# Minibinder variants against Migration and invasion enhancer 1

Target, Migration and invasion enhancer 1 from Culicidae: MENIVKNENINVTPQTRVEIEYCNICNSKPQCLELATIIRERIPDAEVVCRSGRRGSFEVQINDTLVHSKLSSLAFPDYEQVVENVRNAKEGRPVQTVAQQPITECVVQ

Starting binder: GMSINEFKRKVKIVARRYAGNPQNAGAQTVGLAEEVPAKYNKEMLEAAIKLLIKESGNPKAANEALEHFRTEFFDDHPELKPLFDKFYKEAQ

Predicted starting complex, target first:
């Protein structure tokens, strides 16, 4: 049973937009295309754009909100957390900075 | 601008994290170098070379990262090439 809402201010936000700035001279385009593929597979109505940009960049914006910066963190993002942020944005929930892909800080043999 | 100590810390991370991606290691180190005030260019170049060699985990990764750094950095800073070459030779 569905109620019909007669409100003329109905949202028409059909699309979540993801923009990813990557570093071409770093050869990071494959990482961008990989992440874009994952996002599109999991959230088919998301619009994903890969753009080359600054040296060392991998900057993920969802609806103009920056959720990951490689320029700042020195790391690629956790892809699953990017996908979750895209889903949150689609569903009208807040997006948050994603976790970095882990590194080993100690010199372990 | 970025301090020399912060630069060293970040280059160490980049060298270790991107040992398997020397293009990224080199290019990102250029990006970090551009944030260091020009008056510290000598210290910055010496640190970048030493840390990429020391922290990349193997000589091939280190040399590839340094070649990418050299190519990208001296496109914009050709006057610093002799200083880089001196420090690179000394670090071998």
């Amino acid at each position: 049973m569905e109620n019909i809402v007669k409100n003329e201010n109905i949202n028409v936000t059909p699309q979540t937009r993801v923009e990813i700035e990557y570093c071409n001279i770093c050869n990071s385009k494959p990482q961008c295309l990989e992440l874009a593929t994952i996002i599109r597979e999991r959230i088919p109505d998301a619009e994903v754009v890969c753009r080359s940009g600054r040296r060392g960049s991998f900057e993920v914006q969802i609806n103009d909100t920056l959720v990951h910066s490689k320029l700042s963190s020195l790391a690629f993002p956790d892809y699953e957390q990017v996908v979750e942020n895209v889903r949150n944005a689609k569903e009208g929930r807040p997006v948050q900075t994603v976790a970095q892909q882990p590194i080993t800080e100690c010199v372990v043999q | 601008g970025m301090s020399i100590n912060e630069f060293k810390r970040k280059v160490k991370i980049v060298a270790r994290r991107y040992a398997g991606n020397p293009q990224n290691a080199g290019a990102q180190t250029v990006g970090l170098a551009e944030e260091v005030p020009a008056k510290y260019n000598k210290e910055m170049l010496e640190a970048a070379i030493k840390l990429l060699i020391k922290e990349s985990g193997n000589p091939k990764a280190a040399n590839e990262a340094l070649e990418h750094f050299r190519t990208e950095f001296f496109d914009d800073h050709p006057e610093l090439k002799p200083l880089f070459d001196k420090f690179y030779k000394e670090a071998q």

All structures and binding outcomes described here were predicted by computation, and none was measured in an assay.

## Helix 2 beside target Ile25

The first variant carried Ala27Asp, at a binder helix 2 position where alanine rested against target Ile25. It underperformed the starting design by a wide margin in silico, and no reliable bound pose emerged. A carboxylate is costly to remove from water, and probably fitted poorly beside this hydrophobic side chain.

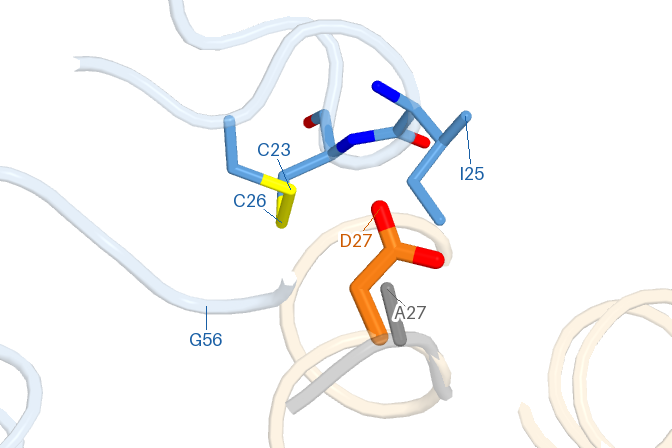
Ala27Asp overlaid on the earlier pose, with the old side chain in gray, the new one in orange, and target Cys23, Ile25, Cys26 and Gly56 in blue. The close-ups each come from a single predicted structure, whose polar contacts are dashed; a bond that most other predictions lack is treated as absent in the text.

## Helix 1 and the edge of the site

Arg16Ser+Tyr18Gln changed two residues in binder helix 1. Arg16 only grazed target Glu105 and Val107, whereas Tyr18 lay against target Lys70 and Phe76 and hydrogen-bonded to the Leu74 backbone. The pair made a far poorer predicted binder, which could not be placed with confidence. Losing the aromatic ring seemed the likelier cause, although this variant did not separate the edits.

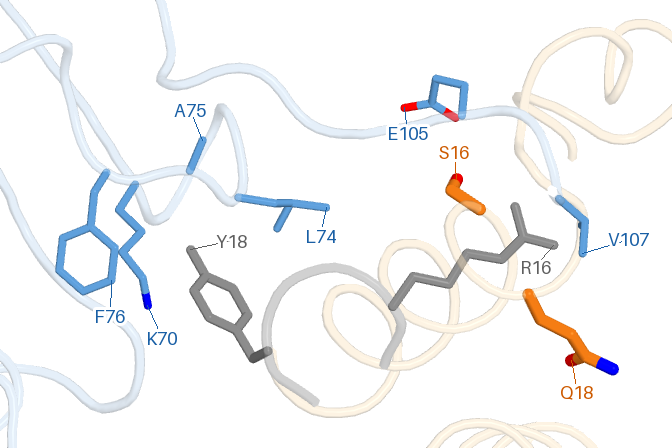
Arg16Ser+Tyr18Gln overlaid on the earlier pose, near target Lys70, Leu74, Phe76, Glu105 and Val107.

Arg16Leu altered only the peripheral arginine. It performed about as well in silico as the current lead, still the starting design, and was not kept. Leucine made no lasting contact with the target, suggesting that the arginine's glancing contacts had mattered little.

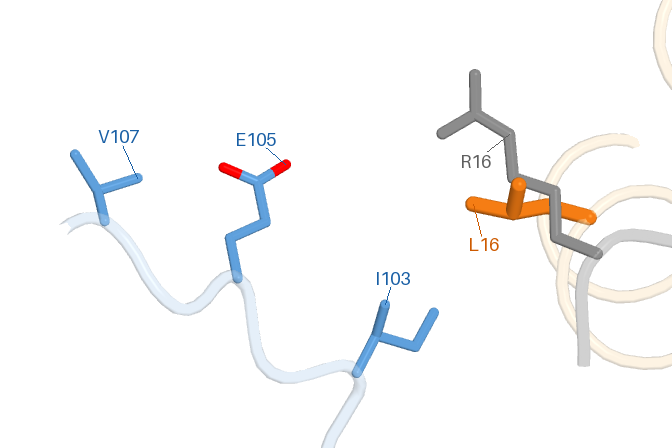
Arg16Leu with target Ile103, Glu105 and Val107.

## Around target Arg55

In Val30Asp+Glu72Lys, both original residues touched target Arg55: binder Val30 through packing, and Glu72, in helix 4, through a salt bridge. Glu72 also leaned on target Ile25. Predicted binding fell far below the current lead's, with no dependable pose. Lysine may have repelled the arginine, and aspartate may have spoiled the packing, but their effects could not be told apart.

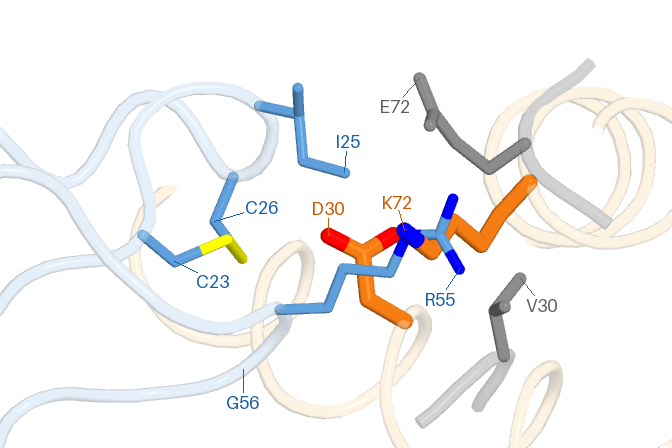
Val30Asp+Glu72Lys overlaid on the earlier pose, around target Ile25 and Arg55.

## Around target Leu74 and Lys70

Ile13Ser replaced one of the binder helix 1 side chains clustered on target Leu74. This variant underperformed severely in silico and lacked a convincing bound arrangement. Small, polar serine presumably could not cover the leucine as isoleucine had.

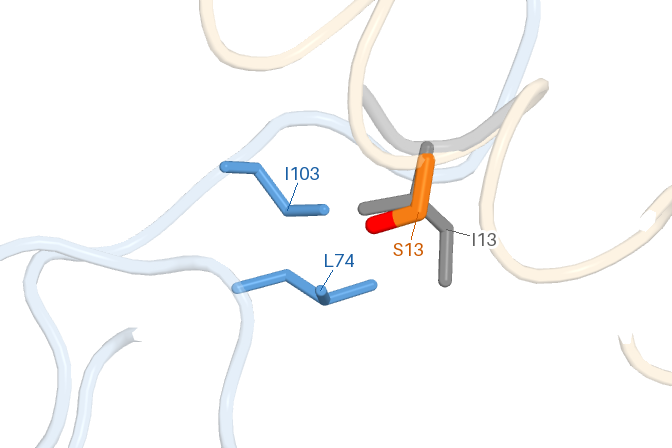
Ile13Ser overlaid on the earlier pose, with target Leu74 and Ile103.

Next came Arg17Lys+Asn24Met. Binder Arg17 hydrogen-bonded to the target backbone at Ser73 and Leu74 and touched Leu74, Ala75 and Ile103. Binder Asn24 met target Cys26 and hydrogen-bonded to Lys70. The result was a much poorer predicted binder with an uncertain pose. Either edit could have been responsible, since lysine offers fewer hydrogen-bonding options than arginine and methionine lacks asparagine's amide.

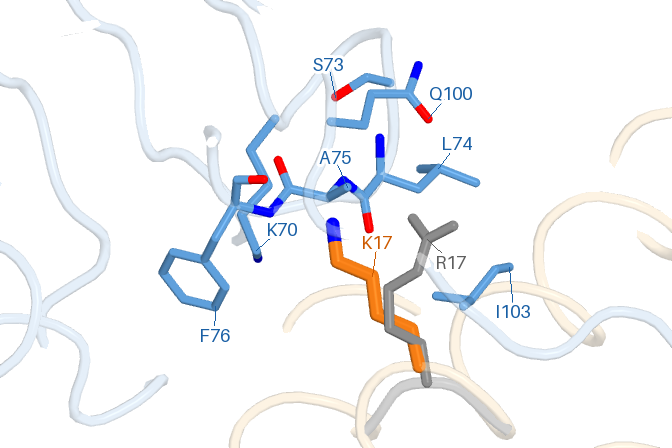
Arg17Lys overlaid on the earlier pose, near target Ser73, Leu74, Ala75 and Ile103.

## Helix 4 and the periphery

Glu72Met replaced the binder glutamate that touched target Ile25 and paired with Arg55. Predicted binding was essentially unchanged, and the current lead stayed. Methionine still reached Ile25, and its backbone hydrogen-bonded to Arg55, while binder Ala27 lost its Ile25 contact. The salt bridge appeared dispensable here, perhaps because binder Asp76 also paired with Arg55.

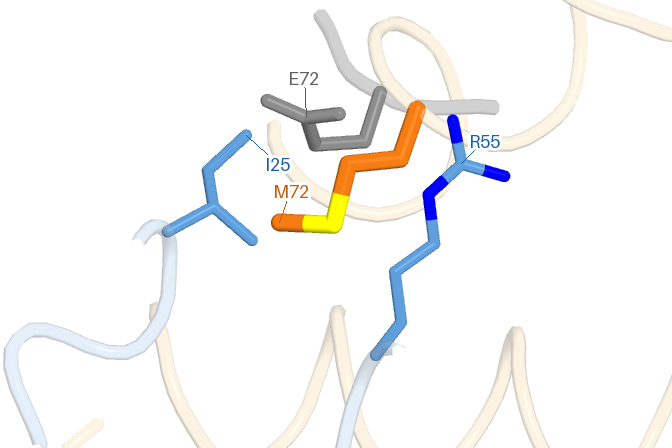
Glu72Met with target Ile25 and Arg55.

Arg16Lys retained the positive charge at the binder position that brushed target Glu105 and Val107. It roughly matched the current lead in silico and was set aside. Like leucine, lysine found no persistent partner, consistent with a position outside the main interface.

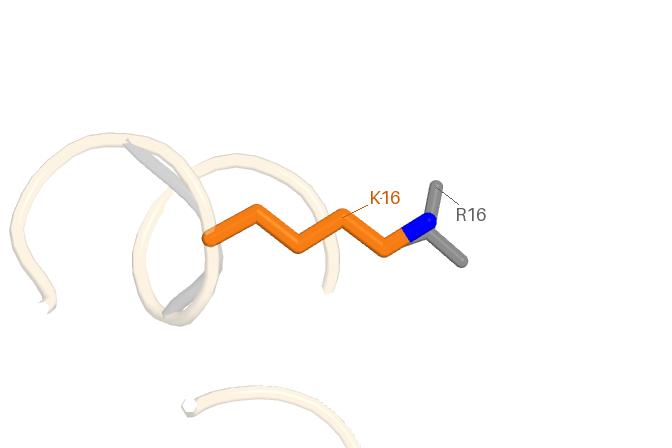
Arg16Lys, with the earlier binder overlaid on the new pose and no target residue near enough to draw.

Asn21Leu changed a binder loop residue that made only faint contact with target Cys26. The variant was a far poorer predicted binder, without a trustworthy pose. That faint contact did not explain the loss; asparagine may instead have supported the loop's shape.

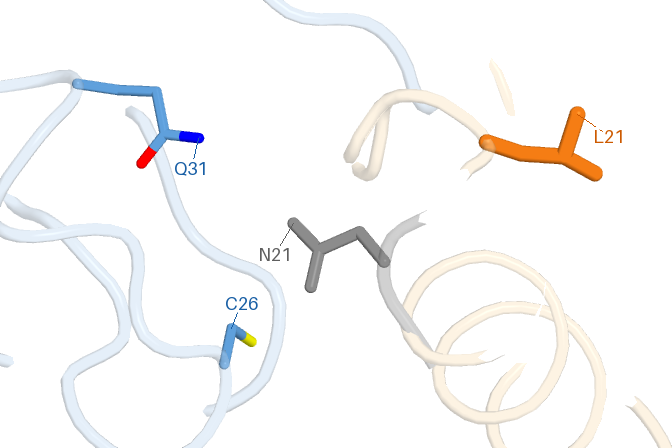
Asn21Leu overlaid on the earlier pose, with target Cys26 and Gln31.

## Between target Gly56 and Lys70

Gln28Met edited a binder helix 2 glutamine that sat against target Gly56 and Lys70, hydrogen-bonding to the lysine's backbone and side chain. It greatly outperformed the starting design in silico and became the current lead. Methionine gave up those bonds, kept the packing and also reached target Leu74, while binder Arg17 lost contact with target Ala75. The added hydrophobic burial probably outweighed the lost polar interactions.

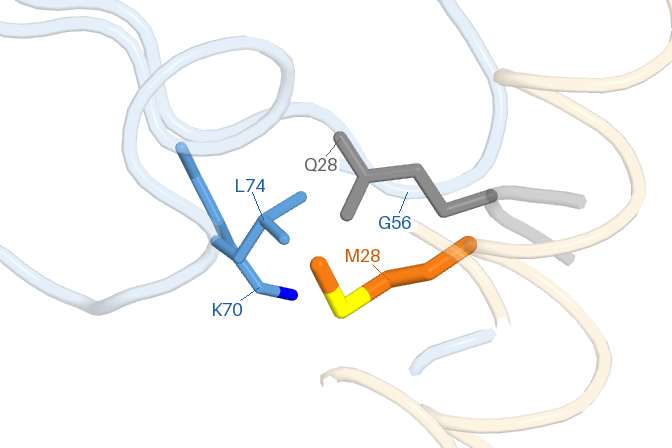
Gln28Met with target Gly56, Lys70 and Leu74.

## The target's Ile25 and Arg55 patch

Glu72Asp shortened the binder glutamate, which now packed against target Ile25 and Arg55 and held the arginine through a salt bridge and a backbone hydrogen bond. It underperformed the current lead heavily in silico. Aspartate kept the Ile25 contact and the backbone bond but lost both the packing and the salt bridge with Arg55. Since uncharged methionine had been tolerated, albeit in the starting design, reach probably mattered more than charge.

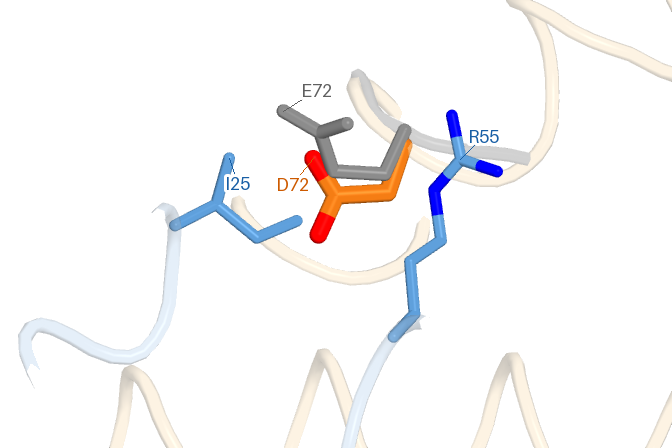
Glu72Asp with target Ile25 and Arg55.

Ala27Met+Asp75Lys changed the binder alanine beside target Ile25 and a helix 4 aspartate that skimmed target Arg55. This was a better predicted binder, and both edits joined Gln28Met in the current lead. Met27 spread across target Cys23, Ile25, Cys26 and Arg55, whereas Lys75 had no stable target contact. Binder Gln23 also gained a hydrogen bond to target Asn27, and binder Glu34 a salt bridge to Arg55. Methionine's broader packing was a plausible explanation, but neither edit was tested alone.

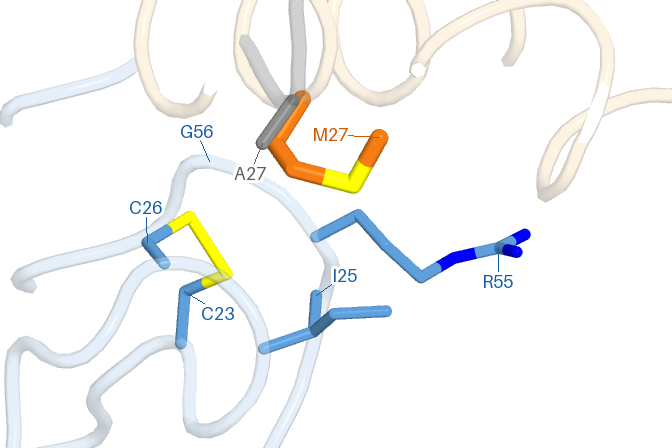
Ala27Met with target Cys23, Ile25, Cys26, Arg55 and Gly56.

## Helix 1 over target Leu74

Lys10Phe+Ile13Val altered two binder side chains that rested on target Leu74. Computed binding was much poorer than the current lead's. Both new residues still touched the leucine, but the binder shifted on the target. The bulky ring, the shorter valine or both may have disturbed the fit.

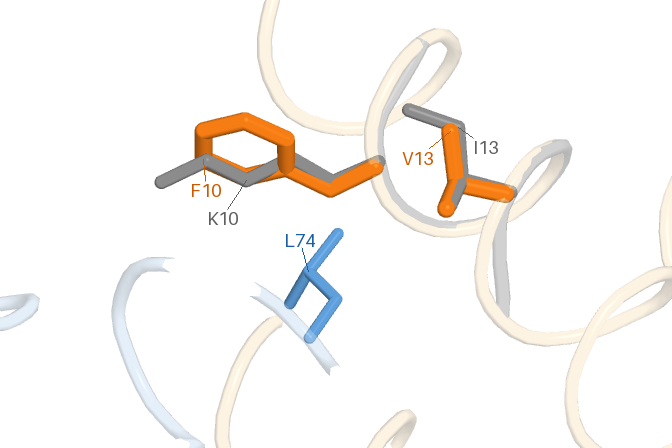
Lys10Phe+Ile13Val at target Leu74, with the earlier binder overlaid on the new pose.

Lys10Asn changed just the lysine of that pair. The variant underperformed the current lead in silico. Asparagine still touched target Leu74, and binder Arg17 gained packing there, so the contacts offered no clear explanation. Lysine's longer chain may have covered the leucine better or been more favorable in a helix.

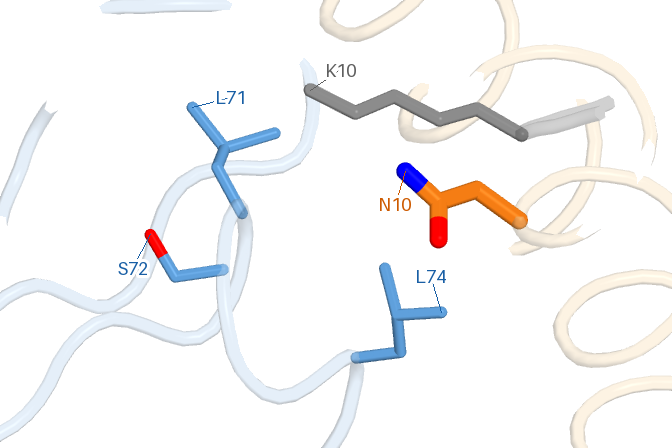
Lys10Asn with target Leu71, Ser72 and Leu74.

Val14His+Arg17Tyr replaced a binder valine lying against target Leu74 and the arginine bonded to the backbone of target Ser73 and Leu74. It proved a far poorer predicted binder, and its placement was unresolved. Histidine may have crowded the leucine, or tyrosine may have failed to reproduce the backbone bonds.

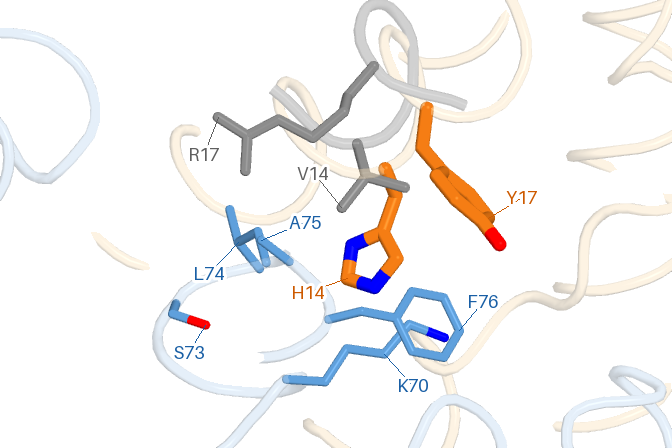
Val14His+Arg17Tyr overlaid on the earlier pose, near target Lys70, Ser73, Leu74, Ala75 and Phe76.

## Helix 2 beside target Ile25 and Cys26

Gln23Ile replaced a binder glutamine that touched target Cys26 and hydrogen-bonded to target Asn27 and the Ile25 backbone. It outperformed the current lead in silico and was kept. Isoleucine exchanged those contacts for packing against Ile25, suggesting that a nonpolar partner suited this spot better.

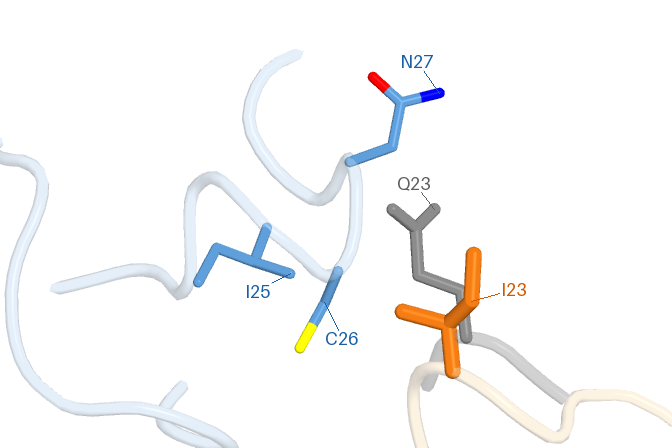
Gln23Ile with target Ile25, Cys26 and Asn27.

## The whole interface

The best design overall carried Gln23Ile+Ala27Met+Gln28Met+Asp75Lys and was a far better predicted binder than the start.

Final binder: GMSINEFKRKVKIVARRYAGNPINAGMMTVGLAEEVPAKYNKEMLEAAIKLLIKESGNPKAANEALEHFRTEFFKDHPELKPLFDKFYKEAQ

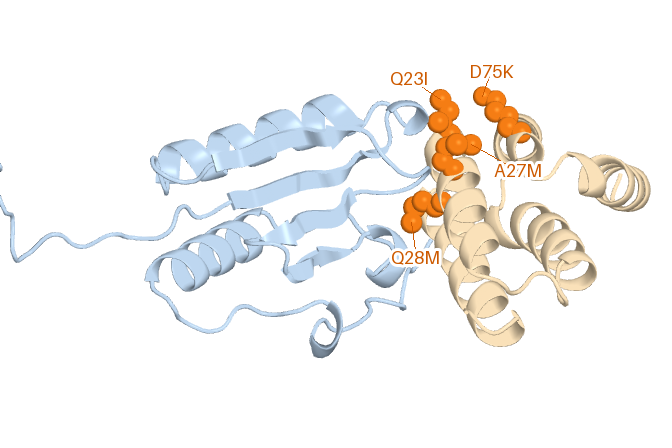
The final complex, with the target in pale blue, the binder in pale orange and side chains that differ from the start as orange spheres.

The predictions favored nonpolar coverage of two target patches. Around target Leu74, binder Ile13, Val14, Met28 and Leu32 supplied hydrophobic side chains, joined by the long chain of Lys10. Around target Ile25, the preferred design had a branched hydrophobe at binder position 23 and a long, flexible one at 27, the latter tested only alongside Asp75Lys.

Polar contacts framed this packing. Binder Arg17 and Tyr18 hydrogen-bonded to the target Leu74 backbone, and binder Asn24 to target Lys70, though these residues were changed only in paired edits. Target Arg55 was met by binder Val30 and the acidic Glu34, Glu72 and Asp76, with length apparently more important than charge at position 72.

The predictions disfavored aspartate at binder positions 27 and 72, short polar residues at 10 and 13, and leucine at loop position 21. Paired edits that disturbed the helix 1 contacts or changed the charges at 30 and 72 also fared poorly, while peripheral position 16 accepted leucine or lysine with little predicted effect.